# Fitting a minibinder to an Mth938 domain-containing protein

A histidine on a loop is the landmark of this site on our target, an Mth938 domain-containing protein. A 63-residue helical minibinder gathers side chains around it and around a phenylalanine on a nearby strand. All structures and binding verdicts here are computed predictions, not measurements.

Target sequence: MDTAPGTQASNSPLTEATATAKDDTTVPTTTPTTSNPSPLITSLSWGKISIFPTHGLTLNTTKDIKLYPGGARPWDWNETGTRHKPGIQLADVEELLAHGATVVVLSKGMQERLEVAEGVVERLEGRGVKVYVAETKEAVRLYNELVEGGNKVGGLVHSTC

Starting binder: QMPVTKAMAEQYVRSLFKDYNGKVSLKLFKKELKELKKKYPEYDYREIEKVYKEIAKEEKKKQ

This is the structural model for those sequences.
């Protein structure tokens, strides 16, 4: 199992996580606080991603999206300077983690032109975050599967090249 | 015509309970559902009230 598999696990969370869930088994005895789940993605087409809303969320479609437990917002690549090459930066992912994501799905675009910058996956995995990297159609399917499995999921989804 | 799945309904209803601090009466739920249907008329909402009732029972047990 490599650090960024596009594995299409069944409804079980991360059954192929031989890249090992780091420290997930040493959960403190504290009761977790209730939080809103990550929004489900309801459709994908070229340049258009739609989500089913949570209460209070006004975003329902966008070209590039950040998704996280409790919400979503448009993903503006200029906030961090991200480009197709060298790709997604650690800074793009930090907001997802700040919202409680412990597994992240990074899409490469529908033509796989978007890269993930060198070292990003390794850095995330070193912090105990499970990382999936995939072409956007597969990324959306996996994201929804993980959300439906009860995971705290972050997503960066890019619906063009 | 597209169904609101159980997962979609749970997502929405749990967020509603969170925003109202665990206190969502049937009346408030129906008011909010009316607004949701206005914004997203393409969905079939027949199952969402069942999900509301299930979650409302969970929320009462937390007392």

The binder's first helix supplies most of the interface. Its Tyr12, Ser15, Leu16, Asp19 and Tyr20 meet target His55, joined by Glu32 from helix 2. Binder Val4, Met8 and Tyr43 rest against target Phe52. Each trial makes one or more swaps in the current lead, the best design so far.

## Around the target's histidine

L16M: keep or toss, binding-wise? Keep; predicted binding improves. In helix 1, both the old leucine and the new methionine lie against target His55, and binder Glu32 now leans on that histidine as well as hydrogen-bonding to it. Methionine is unbranched and flexible, so it may fit the ring more comfortably.

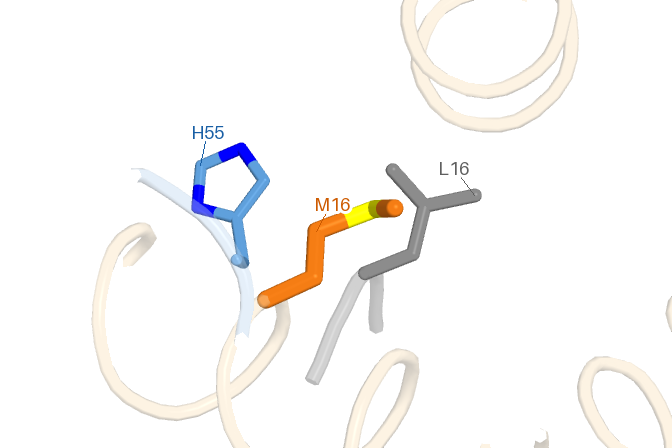
L16M beside target His55, with the old side chain gray, the new one orange and the target blue. Throughout, dashed lines are the polar contacts of just the one model drawn; the text follows the consensus of the predictions, so the two can differ.

Does the K18Q+N21G+E49I variant represent an improvement in binding to the target? Yes, a predicted improvement, and all three swaps are carried forward. Binder Lys18 rests on target Asn36, whereas Gln18 only grazes Ser35 and Asn36. Binder positions 21, in a loop, and 49, in helix 3, make no lasting contact before or after.

Nearby, binder Gln11 trades hydrogen bonds to the backbone of target Leu40 and Phe52 for the backbone of Ser38, and binder Ser15 gains contact with target Pro37. No single swap can take the credit.

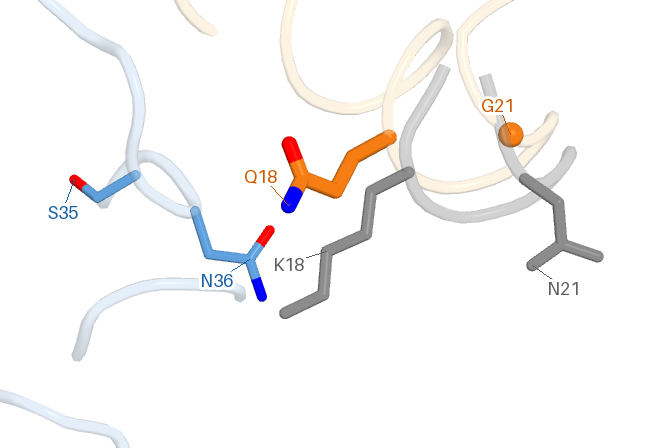
K18Q and N21G, with target Ser35 and Asn36.

Would ordering M16V+D19N+E32L give you a better binder than you have now? No, a worse one is predicted, so the current lead stays. All three positions still touch target His55, and binder Asn19 keeps the aspartate's hydrogen bond, but Leu32 cannot make the glutamate's. Removing negative charges beside the histidine may hurt, as may the shorter reach of valine.

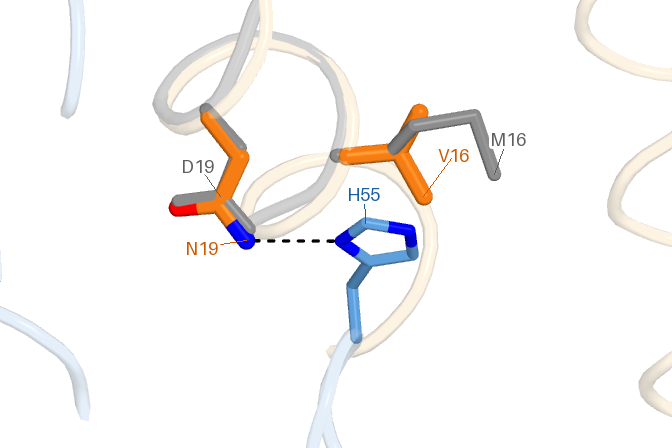
D19N and M16V at target His55, with the old binder laid onto the new pose.

M16L: keep or toss? Toss; predicted binding worsens sharply. The restored leucine still touches target His55, but binder Ser15 loses its contact with target Pro37. This reversal supports the idea that shape matters at position 16, since both side chains are hydrophobic and similar in size.

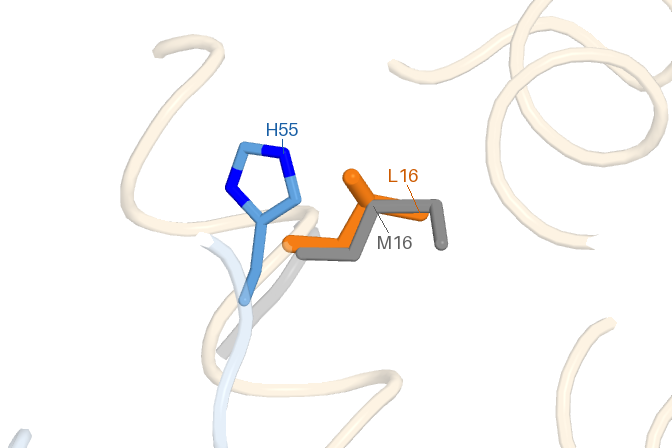
M16L next to target His55.

## Along the first helix

Does R14L improve binding to the target? No; predicted binding is about the same, and Arg14 stays. Either side chain lies against target Pro37, so in this pose leucine may be able to stand in for arginine's hydrocarbon stem. Binder Gln11 returns to its earlier backbone partners, target Leu40 and Phe52, without evident benefit.

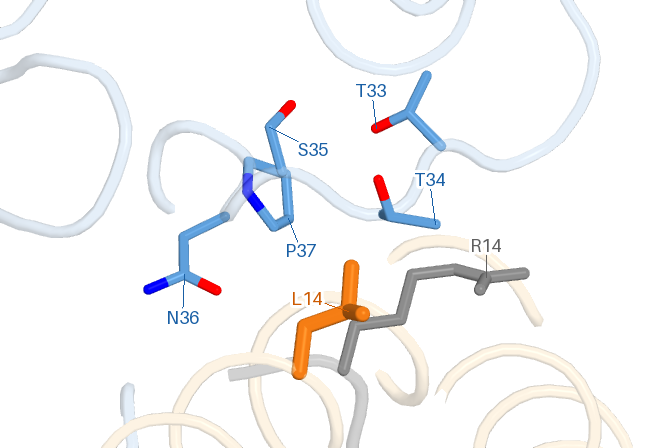
R14L beside the target stretch from Thr33 to Pro37.

Would ordering Y12F+Y45F get you a better binder? No, a far worse one by prediction, and both tyrosines stay. Each swap removes only a hydroxyl group. Binder Tyr12 touches target Phe52, Thr54 and His55, while Phe12 loses Phe52. Binder loop position 45 just brushes Phe52 either way. The lost contact makes position 12 the likelier cause, though the pair is never separated.

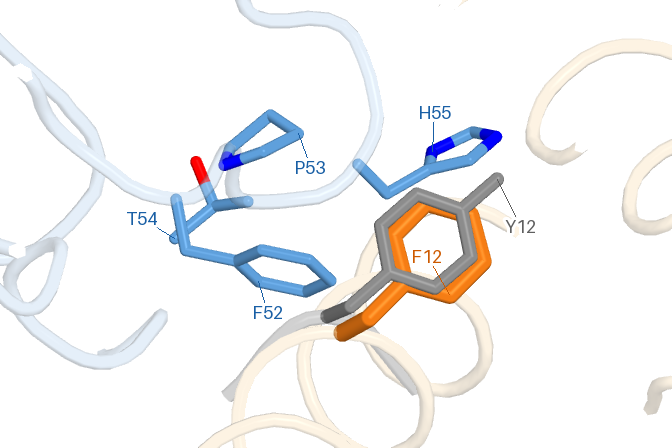
Y12F among target Phe52, Pro53, Thr54 and His55.

M16L+Q18K+K39E: keep or toss, binding-wise? Toss; modelled binding is much weaker. Binder Leu16 remains on target His55, and position 18 still only skims Asn36. In helix 2, the swap at 39 exchanges faint contact with target Leu57 and Thr58 for faint contact with Asn60. M16L alone produces a large drop, so the result says little about its companions.

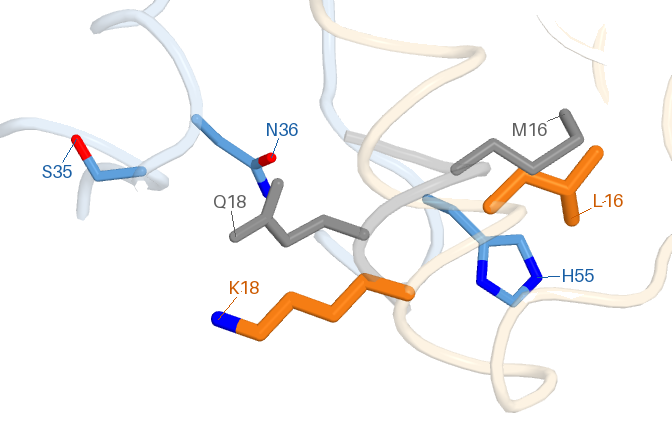
Q18K and M16L, with target Ser35, Asn36 and His55.

Is the E10K variant an improvement in binding? Yes, the prediction improves, and Lys10 joins the current lead. Neither glutamate nor lysine holds a contact with the target from this helix 1 position, so contacts do not explain the gain. Reversing the charge could alter longer-range electrostatics, but that is conjecture.

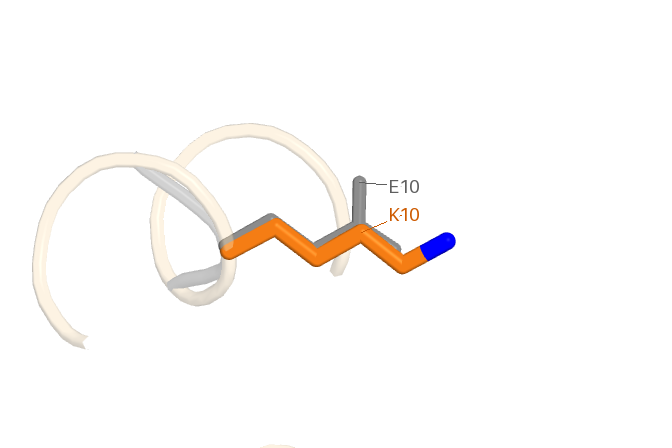
E10K, with the old binder laid onto the new pose and no target residue near enough to draw.

## The rim of the interface

Would ordering K39Q+E42Q give you a better binder? No, the expected result is an equivalent one, and the pair is set aside. Binder Gln39 only brushes target Thr58, as the lysine does, and binder loop position 42 stays clear of the target. Binder Tyr40 loses contact with target Asn60 at no apparent net cost.

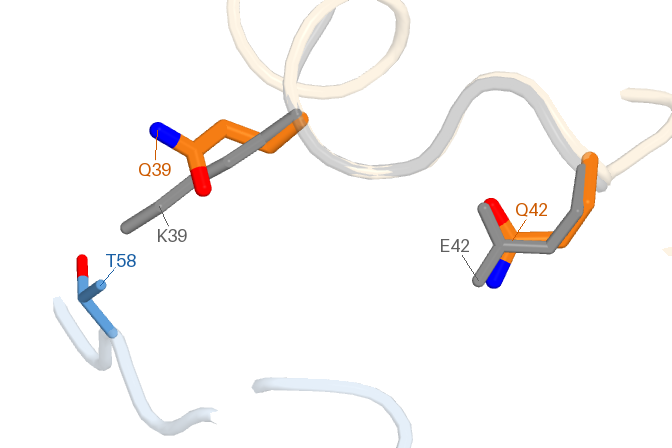
K39Q and E42Q with target Thr58, the old binder overlaid on the new pose.

E47M: keep or toss? Toss; computed binding worsens. Neither residue at this helix 3 position engages the target, and binder Ile48 even gains contact with target Phe52. The contacts leave the decline unexplained.

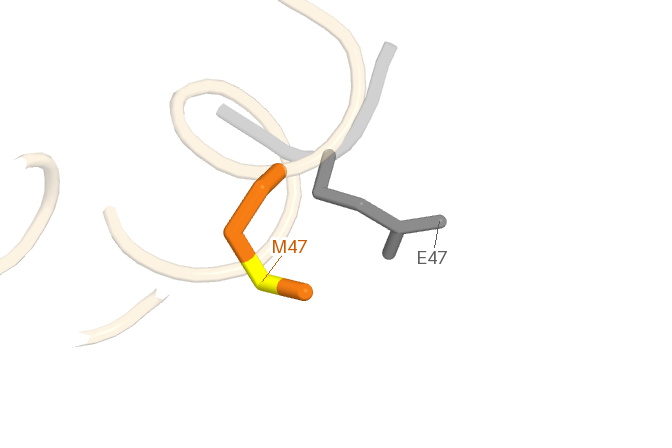
E47M, with the old binder overlaid on the new pose and no target residue within drawing range.

Does K6R+K39Q represent an improvement in binding? Yes, a predicted improvement, and it becomes the current lead. The pose shifts, and binder Gln39 now hydrogen-bonds to target Thr58, a natural pairing for an amide and a polar residue. Position 6 in helix 1 has no stable contact as lysine or arginine. The new bond may help, but K39Q brings neither bond nor gain when paired with E42Q, so the credit belongs to this combination.

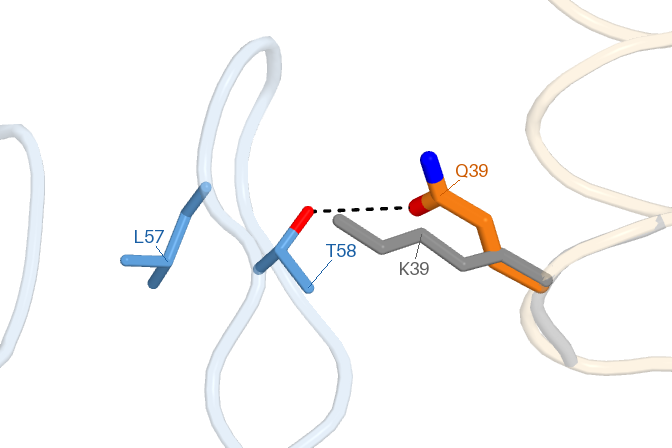
K39Q near target Leu57 and Thr58, with the old binder laid onto the new pose.

Would ordering R14L on this background give you a better binder? No, it is predicted to be worse, and arginine stays. Leucine again touches target Pro37, but the pose moves, and binder Tyr40 picks up target Asn60 and a hydrogen bond to the backbone of Leu59. Those gains do not account for a decline. A swap that is neutral in one design can be costly in a close relative.

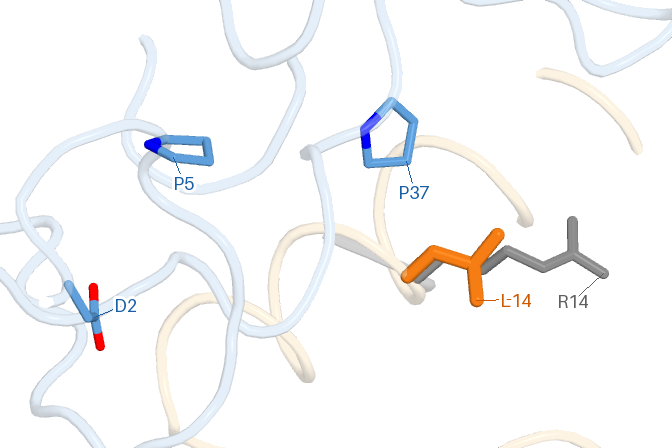
R14L with target Asp2, Pro5 and Pro37.

## The central face, from Leu40 to His55 of the target

M8W: keep or toss, binding-wise? Toss; predicted binding falls steeply. Binder Met8 nestles against target Leu40, Thr42 and Phe52. With tryptophan there, the binder cannot be placed reliably, so its new contacts are unknown. A rigid double ring is probably too bulky for a space that suits a slender chain.

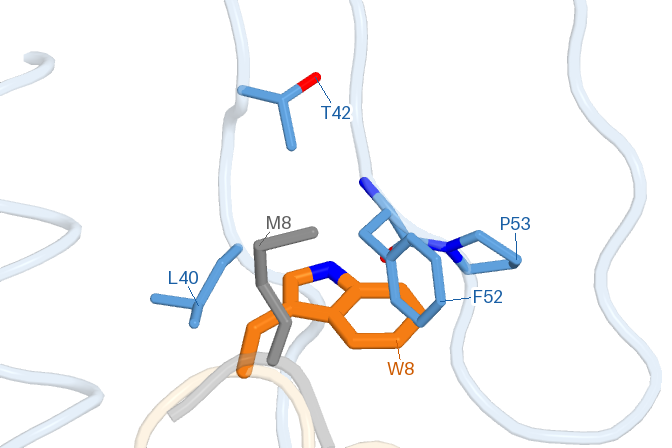
M8W laid onto the earlier design's pose, with target Leu40, Thr42, Phe52 and Pro53.

Does the M16L+Q18R variant improve binding? No, it is a predicted regression and is dropped. Binder Arg18 adds a hydrogen bond to target Asn36, which glutamine simply rests against. Leu16 still meets target His55, but the pose shifts and binder Tyr12 loses target Phe52. Given its earlier showing, leucine plausibly costs more than any benefit from the new bond.

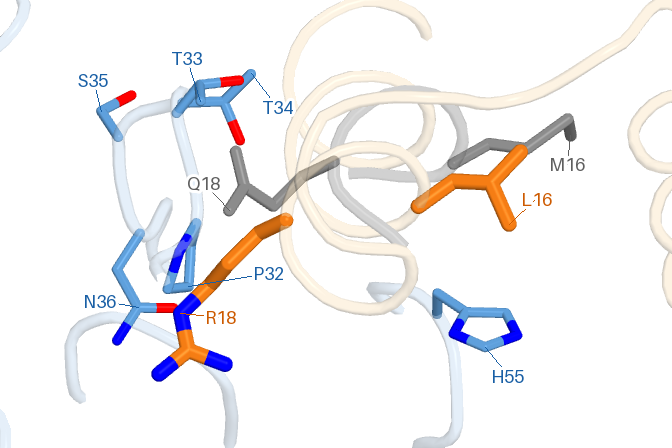
Q18R and M16L, with target Pro32 through Asn36 and His55.

Would ordering A7L give you a better binder than the current lead? No, a worse one is expected, so alanine stays. Binder Ala7 sits against target Glu148, and leucine reaches target Leu40 as well. The binder shifts, however, and despite gains elsewhere, its Gln11, Tyr12 and Ser15 lose target Val147, Phe52 and Thr54, respectively. The larger side chain may lever helix 1 out of its preferred seat.

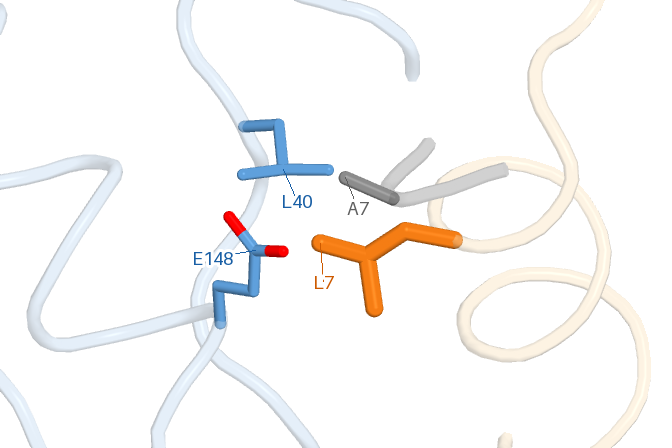
A7L beside target Leu40 and Glu148.

D19L+K57F: keep or toss? Toss; modelled binding worsens greatly. Binder Leu19 still touches target His55 but cannot form the hydrogen bond that Asp19 makes. The pose moves, and binder Tyr12 loses target Thr54. Binder position 57, in helix 3, remains out of contact, so the missing polar partner for the histidine is the likelier cause, although K57F cannot be cleared.

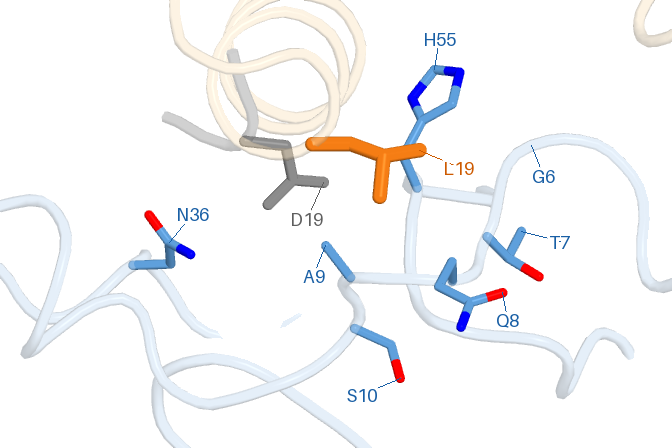
D19L with target His55, Asn36 and Gly6 through Ser10.

Does Y43V represent an improvement in binding? No, the prediction is a large regression, and tyrosine stays. From a binder loop, Tyr43 lies against target Phe52, while the short valine loses touch with the target. The pose shifts too, taking binder Ser15 off target Pro37 and Thr54. The aromatic contact seems to help hold the whole binder in position.

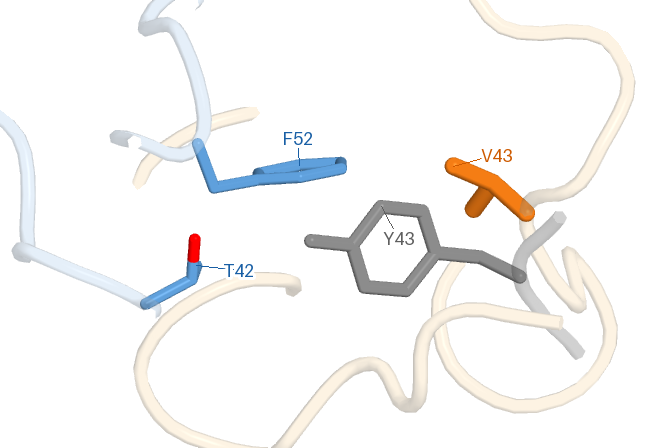
Y43V with target Thr42 and Phe52.

Would ordering A7E+Q11W+R14N give you a better binder? No, a far worse one is predicted, and none of the swaps is kept. In the current lead, Ala7 touches target Glu148 and Arg14 touches target Pro37. Binder Gln11 fits among target Pro37, Leu40 and Val147 while hydrogen-bonding to the backbone of Ser38.

The variant has no trustworthy pose to compare. Binder Glu7 might repel target Glu148, and Trp11 might crowd the glutamine's niche, but the effects cannot be separated.

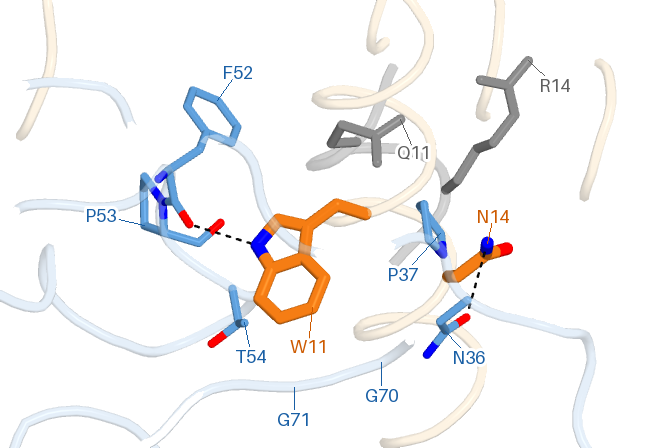
Q11W and R14N, with target residues including Asn36, Pro37, Phe52 and Thr54.

## The whole interface

The best design is the one reached with K6R+K39Q, which carries K6R+E10K+L16M+K18Q+N21G+K39Q+E49I in all. Its predicted binding is far better than that of the starting binder, and its interface is modelled with confidence.

Final binder: QMPVTRAMAKQYVRSMFQDYGGKVSLKLFKKELKELKKQYPEYDYREIIKVYKEIAKEEKKKQ

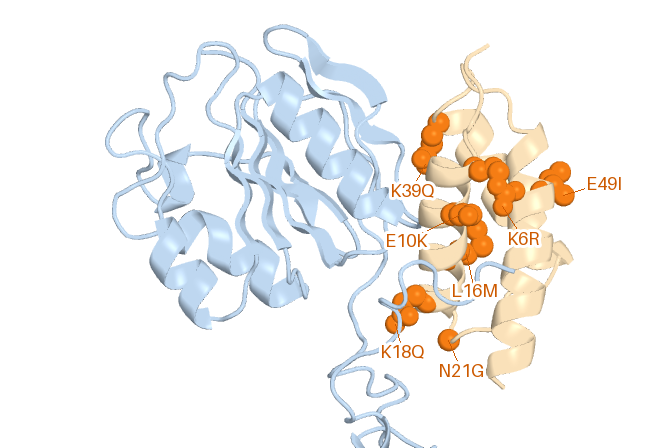
The final complex, with the target pale blue, the binder pale orange and side chains that differ from the start as orange spheres.

Around target His55, the predictions favor a mix of close packing and hydrogen bonds. That means flexible methionine at binder position 16, with the acidic Asp19 and Glu32 and the aromatic Tyr12 retained, though evidence for those three comes from combined swaps. Binder Ser15 and Tyr20 complete this cluster but are untested.

Around target Phe52, they favor slender Met8 and aromatic Tyr43 on the binder. Further along helix 1, they favor small Ala7 against target Glu148, Arg14 on target Pro37, and probably polar Gln11 reaching the target backbone. At the rim, binder Gln39 is favored together with Arg6, as is Gln18 together with Gly21 and Ile49, while Lys10 helps without steady contact.

The predictions argue against extra bulk at binder positions 7 and 8, leucine at 16, a short side chain at 43, and stripping the target's histidine of its hydrogen-bonding partners.